The target is an RDD domain-containing protein from Micrococcales.

Target sequence: MNKPISPAMHGAIDYGFLATMLTAPSLLRLGRRARIVFALFGITQGALNALTDQPLSIKRLVSFRLHGAIEKSSGPVYLLVPVLAGIPRAPRERAFWLIMGAILVTVYNLTDWNATNTNR

Starting minibinder sequence: SPESSREALAILLEINEAAADTVDRLIDEDDDDDDDDDGEEEREARKALVRSVFDVQAASWEAIVDEMLNQ

Predicted starting complex, target first:
């Protein structure tokens, strides 16, 4: 089974996720609650990525494998918190929520989490 | 290192708490329903559930870090 996303690529994607969550909800004219909640997810993901041992890191405090374990454990929060906060109110908010969730799941499953155990 | 992982955990837990507080405020502030007794009770239930979800995530992160450090 091929895992095409390297740690460097995953790191770049995570910062892309941060940038998207901070900008796209405003560009898509999503409600204030949606913009704030999605910003919180982007900031959390970006902060984790900035602390992870990968080429784009700010401070290398956690291994790439630990990054993956934390990211996987955060799935239920992504599914539940927007609903509990009253999101999505409109089809556009639902679509953004589901699309970004699908991207996270896809990136997670295509990432080579074992790359940090070798220098190849 | 164990100390580096604990440092990162502390940072992430602070962000988690700030996020929980923010969502709690959003539930209180954005009242699209009439603010009767049933509406306020429903909002308090949602806030309690949100707090629980964030607390479970915090506990999960602590458990993952502890497990990794014991490896």
């Amino acid at each position: 089974m091929n895992k095409p996303i390297s740690p460097a690529m995953h790191g770049a994607i995570d910062y892309g996720f941060l940038a998207t969550m901070l900008t796209a909800p405003s560009l898509l004219r999503l409600g204030r609650r949606a913009r704030i909640v999605f910003a919180l997810f982007g900031i959390t993901q970006g902060a984790l990525n900035a602390l992870t041992d990968q080429p784009l890191s700010i401070k290398r405090l956690v291994s790439f494998r630990l990054h993956g374990a934390i990211e996987k454990s955060s799935g239920p929060v992504y599914l539940l918190v927007p609903v509990l906060a009253g999101i999505p109110r409109a089809p556009r908010e639902r679509a953004f929520w589901l699309i970004m969730g699908a991207i996270l799941v896809t990136v997670y499953n295509l990432t080579d989490w074992n790359a940090t155990n070798t220098n190849r | 290192s164990p100390e580096s992982s604990r440092e990162a955990l502390a940072i992430l837990l602070e962000i988690n708490e700030a996020a929980a507080d923010t969502v709690d405020r959003l539930i209180d502030e954005d009242d699209d329903d009439d603010d009767d007794d049933d509406g306020e009770e429903e909002r308090e239930a949602r806030k309690a559930l949100v707090r629980s979800v964030f607390d479970v995530q915090a506990a999960s992160w602590e458990a993952i870090v502890d497990e990794m450090l014991n490896q």

All structures and binding effects described here are computed predictions, not measurements.

What does Ala8Leu, in the binder's first helix, do to the starting design? It is predicted to be strongly deleterious. Ala8 rests against the target's Leu61, and with leucine there the binder has no reliable placement, which suggests little room for a larger side chain. The starting design remains the template, the best design so far and the one on which new substitutions are made.

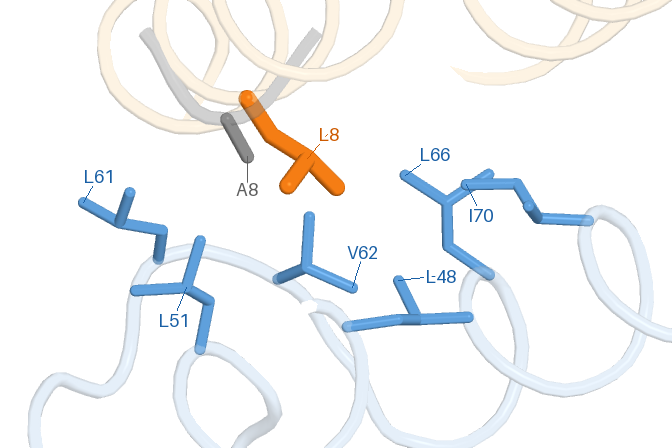
Ala8Leu is shown with target Leu51, Leu61 and Val62, with the old side chain gray, the new one orange and target residues blue. Dashes in these pictures mark polar contacts in a single prediction; the text follows the consensus of the predictions, so the two can differ.

How does Ala19Ser/Val53Ala, one substitution in each helix, fare? This design is expected to be a stronger binder and becomes the template. Ala19 lies against target Leu40, whereas serine only grazes Leu40 and Thr44. In the second helix, Val53 meets target Val77 and Leu80, whereas alanine just brushes Val77 and Val81. Lighter contact may let the helices settle better, but neither substitution can be credited alone.

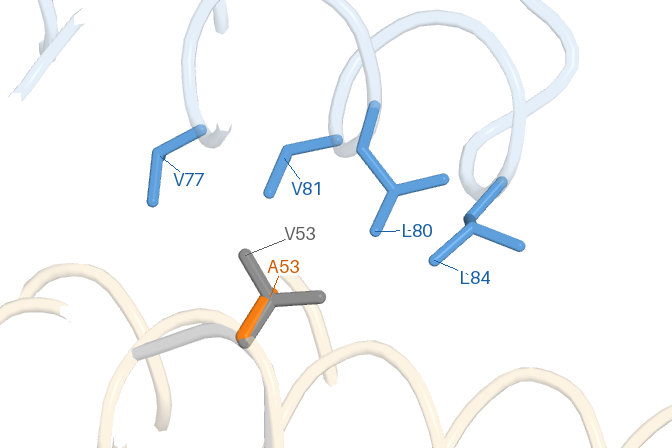
Val53Ala is shown with target Val77, Leu80, Val81 and Leu84.

What follows from Leu49Ile/Ile64Phe, both in the second helix? The pair is predicted to be highly deleterious. In the template, Leu49 touches target Leu84 and Ile64 touches target Ala69, but the new design yields no trustworthy complex. Both replacements are still hydrophobic, so shape at one or both sites is the likely problem.

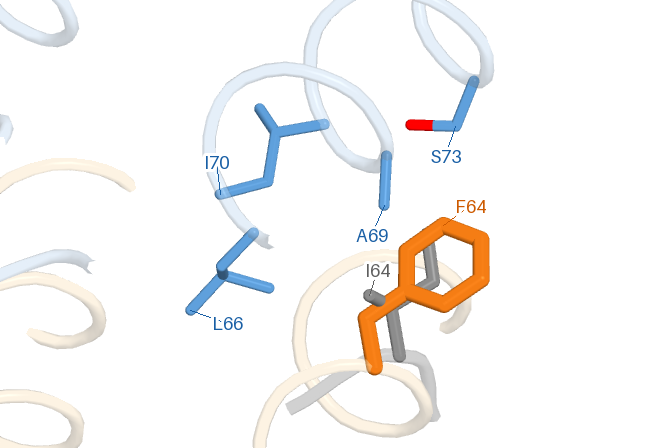
Ile64Phe appears beside target Leu66, Ala69, Ile70 and Ser73.

What about Leu12Asn in the first helix? The result is expected to be a much weaker binder. Leu12 makes a hydrophobic contact with target Leu48, and with asparagine the binder cannot be placed with confidence. A polar amide is probably a poor partner for that leucine, since burying it sacrifices hydrogen bonds to water.

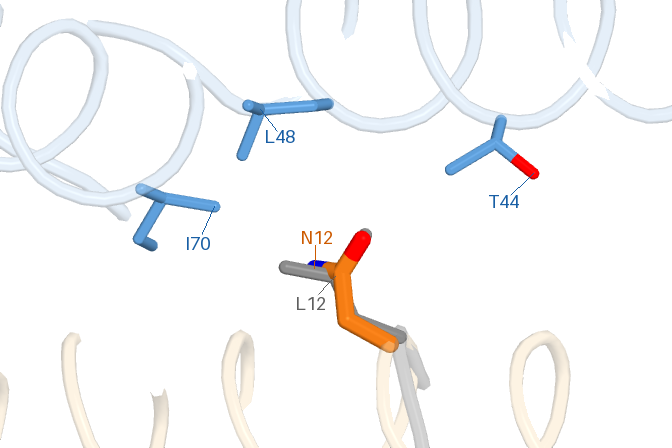
Leu12Asn is drawn with target Thr44, Leu48 and Ile70.

How does Ala8Val/Trp61Met compare with the template? It is predicted to be strongly deleterious, and no dependable binding mode emerges. Valine adds bulk where Ala8 meets target Leu61. Methionine removes the ring of the binder's Trp61, which lies on target Ile70 and hydrogen-bonds to Ser73 and Ser74. Either change could be responsible.

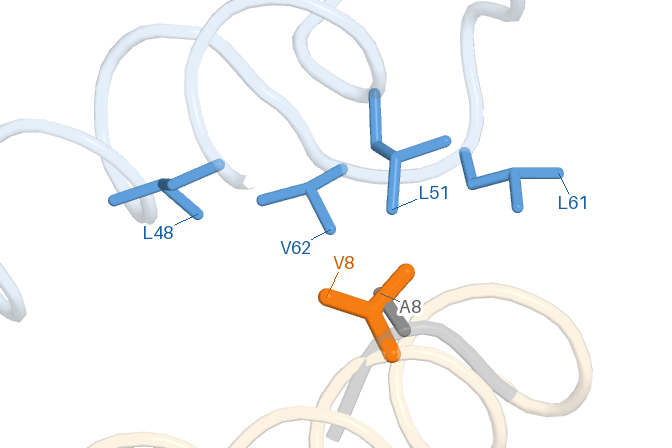
Ala8Val is shown among target Leu48, Leu51, Leu61 and Val62.

What happens with Leu26Phe/Val65Ile, late in the first and second helices respectively? This design is expected to be a weaker binder. Phe26 keeps leucine's contacts with target Arg33 and Ile36, reaches Val37, and hydrogen-bonds to Arg33 through its backbone. Ile65 meets target Leu66 as valine does, and the binder's Val23 gains contact with target Ala85. These added contacts do not explain the decline.

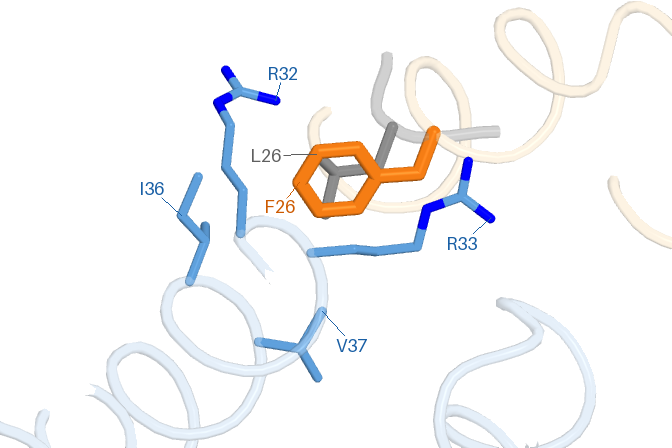
Leu26Phe appears with target Arg32, Arg33, Ile36 and Val37.

What does Ile64Tyr do on its own? It is predicted to be severely deleterious. Tyrosine retains isoleucine's contact with target Ala69 and adds Ser73, so lost contact at this site is not the cause. An aromatic ring may simply fit poorly here, an inference consistent with the earlier design containing Phe64.

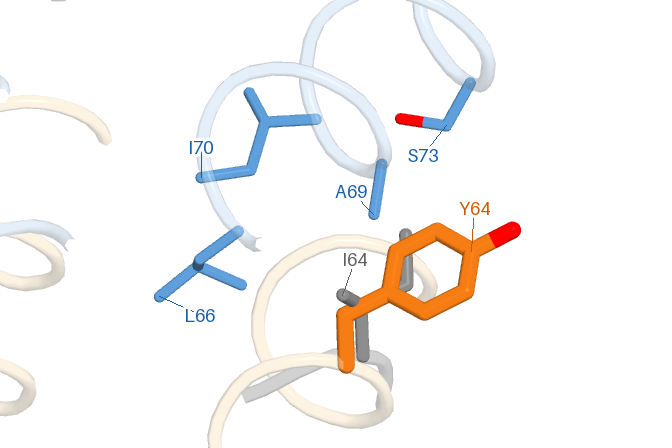
Ile64Tyr is drawn with target Leu66, Ala69, Ile70 and Ser73.

Where does Glu7Trp/Trp61Tyr lead? It is expected to give a far weaker binder, and its position on the target is uncertain. In the first helix, Glu7 forms a salt bridge with target Lys59 and touches Leu61, and tryptophan cannot supply that charge. Tyrosine at binder position 61 stays aromatic but may not reproduce the hydrogen bonds to target Ser73 and Ser74. The two effects cannot be separated.

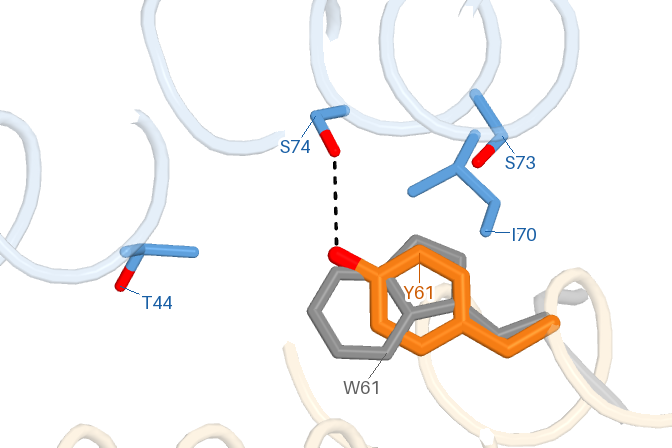
Trp61Tyr is shown with target Thr44, Ile70, Ser73 and Ser74.

How do the neighboring substitutions Leu26Tyr/Ile27Glu turn out? Together they are predicted to be highly deleterious, leaving no credible bound arrangement. In the template, Leu26 leans on target Arg33 and Ile36, while Ile27 skims Leu84 and Ala85. A charge beside those nonpolar residues could be costly, as could the larger ring at position 26.

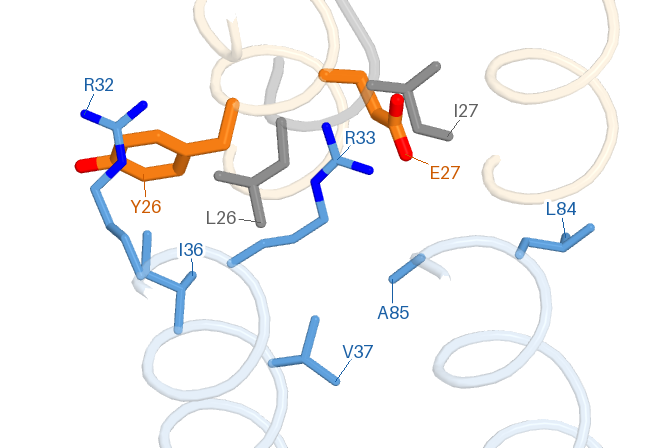
Leu26Tyr/Ile27Glu is drawn with target Arg33, Ile36, Leu84 and Ala85.

What is the effect of Glu29Asp, near the end of the first helix? It is predicted to be neutral, and the template keeps its glutamate. Glu29 forms a salt bridge with target Arg32, while the shorter aspartate makes no lasting contact. That bridge therefore seems to contribute little, as is common for charge pairs exposed to water.

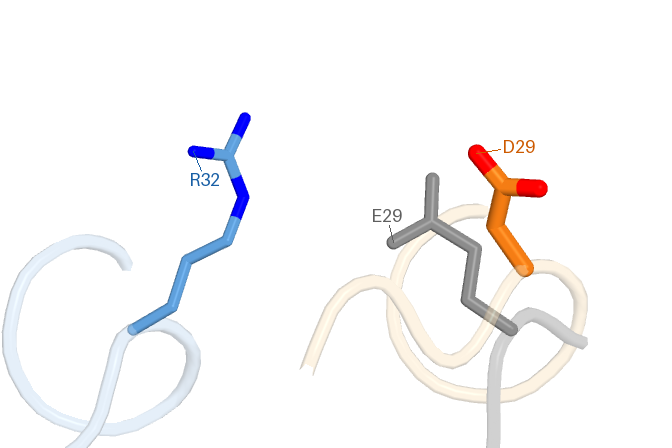
Glu29Asp appears beside target Arg32.

What comes of Phe54Ala, midway along the second helix? The design is expected to be a much weaker binder. Phe54 covers target Val77 and Val81, and without its ring the binder has no convincing placement. A methyl group presumably cannot fill the space over these hydrophobic residues.

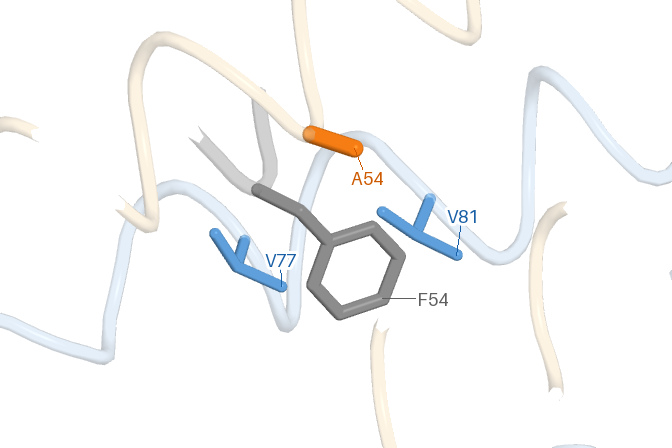
Phe54Ala, overlaid on the template's pose, is shown with target Val77 and Val81.

And Met68His, toward the end of the second helix? This substitution is predicted to be beneficial and joins the template. Histidine sits against target Leu66 just as methionine does. A more polar, less flexible side chain may suit this end of the interface, although the contacts themselves do not account for the gain.

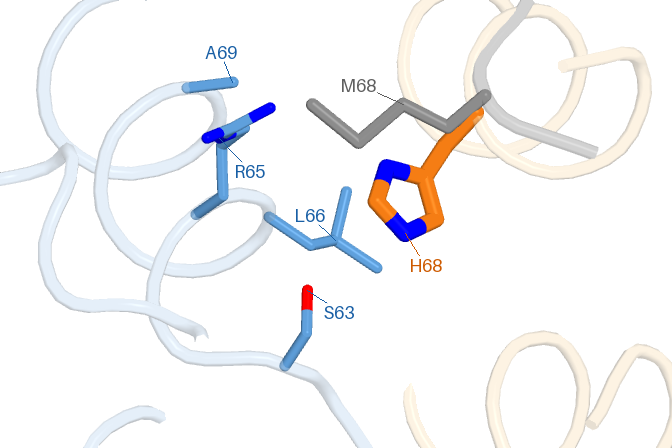
Met68His is drawn with target Ser63, Arg65, Leu66 and Ala69.

How does the new template respond to Leu26Ile/Ile64Tyr? The combination is predicted to be strongly deleterious. Ile26 preserves contact with target Arg33 and Ile36, and the binder's Glu29 gains a backbone hydrogen bond to Arg33. However, Tyr64 touches only target Ala69 where isoleucine also reaches Ile70, and the binder's Trp61 loses its hydrogen bond to target Ser74. Tyr64 is the likelier cause, given its effect alone.

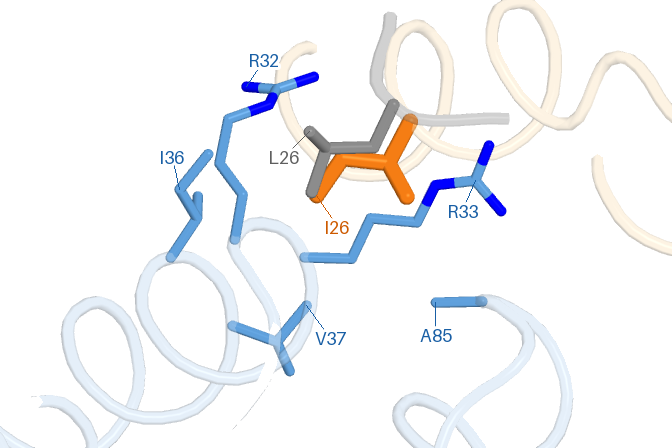
Leu26Ile is shown with target Arg32, Arg33, Ile36 and Val37.

What does Val50Phe/Ser60Ala do in the second helix? It is expected to produce a far weaker binder. Phe50 extends valine's contact with target Leu84 to Val81 and Ala85, while Ala60, like serine, hardly reaches target Ser73. Meanwhile the first helix loses the hydrogen bond from Ser4 to the backbone of target Leu61, along with the contacts of Ile15 with target Thr44 and Val23 with target Val81. The ring may be levering that helix away, though it is not tested alone.

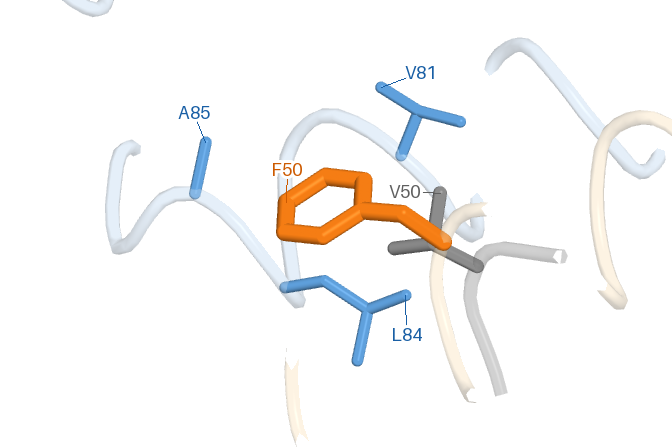
Val50Phe appears with target Val81, Leu84 and Ala85.

How about Ser19Leu/Thr22Met in the first helix? This pair is predicted to be severely deleterious. Leu19 presses on target Leu40 and Thr44, which serine only grazes, and Met22 keeps threonine's contact with Leu40. Elsewhere, Ser4 loses its hydrogen bond to target Leu61, Ile15 parts from target Thr44, and Leu26 parts from target Arg33. Extra bulk in mid-helix plausibly displaces the residues on either side.

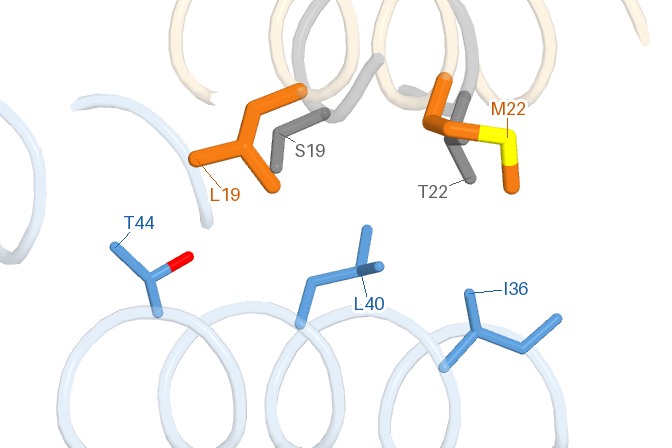
Ser19Leu/Thr22Met is drawn with target Ile36, Leu40 and Thr44.

What results from Ala8Gly/Leu26Gln? This design is expected to be a stronger binder and becomes the template. Where alanine rests on target Leu61, glycine only brushes Leu51, Leu61 and Val62. Gln26 retains the contacts with target Arg33 and Ile36 and adds a hydrogen bond from its backbone to Arg33, while the binder's Trp61 loses a contact with target Thr44. Less crowding at position 8 or a polar side chain beside the arginine could help, but their shares are unknown.

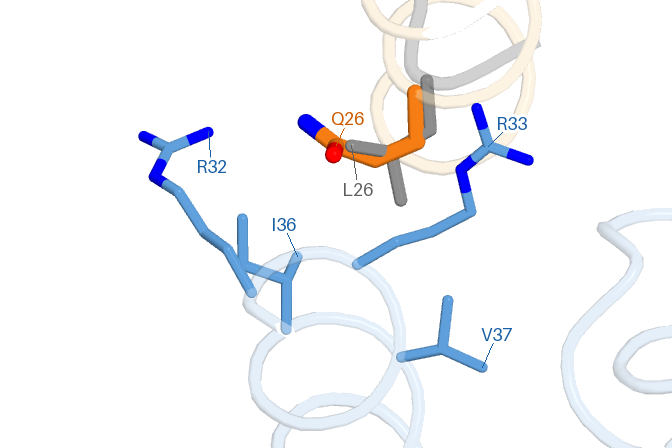
Leu26Gln is shown with target Arg32, Arg33, Ile36 and Val37.

The best design overall carries Ala8Gly/Ala19Ser/Leu26Gln/Val53Ala/Met68His and is expected to be a much stronger binder than the starting design.

Final sequence: SPESSREGLAILLEINEASADTVDRQIDEDDDDDDDDDGEEEREARKALVRSAFDVQAASWEAIVDEHLNQ

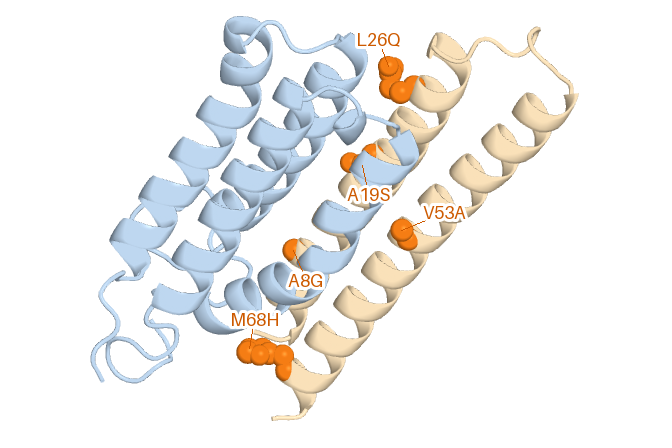
The final complex is shown with the target pale blue, the binder pale orange and the side chains that differ from the start as orange spheres.

Against this target, the predictions favor two helices lying closely along a mostly hydrophobic surface. Single substitutions give the clearest support for a nonpolar Leu12 against target Leu48, a large Phe54 over target Val77 and Val81, and an aliphatic Ile64 against target Ala69 and Ile70. The modelled interface also uses Trp61 and Gln57 for hydrogen bonds to the target's serines, and Glu7 for a salt bridge to target Lys59, although none of these is tested alone. The salt bridge from Glu29 appears dispensable.

The predictions also favor histidine at binder position 68 and, on the evidence of paired substitutions, small residues at 8, 19 and 53 and glutamine at 26. They disfavor leucine at 8, asparagine at 12, alanine at 54 and tyrosine at 64. Less certainly, they argue against aromatic rings at 26 and 50, a charge at 27 and added bulk at 19 and 22. On this surface, a larger side chain that gains contacts locally can cost others farther along the binder.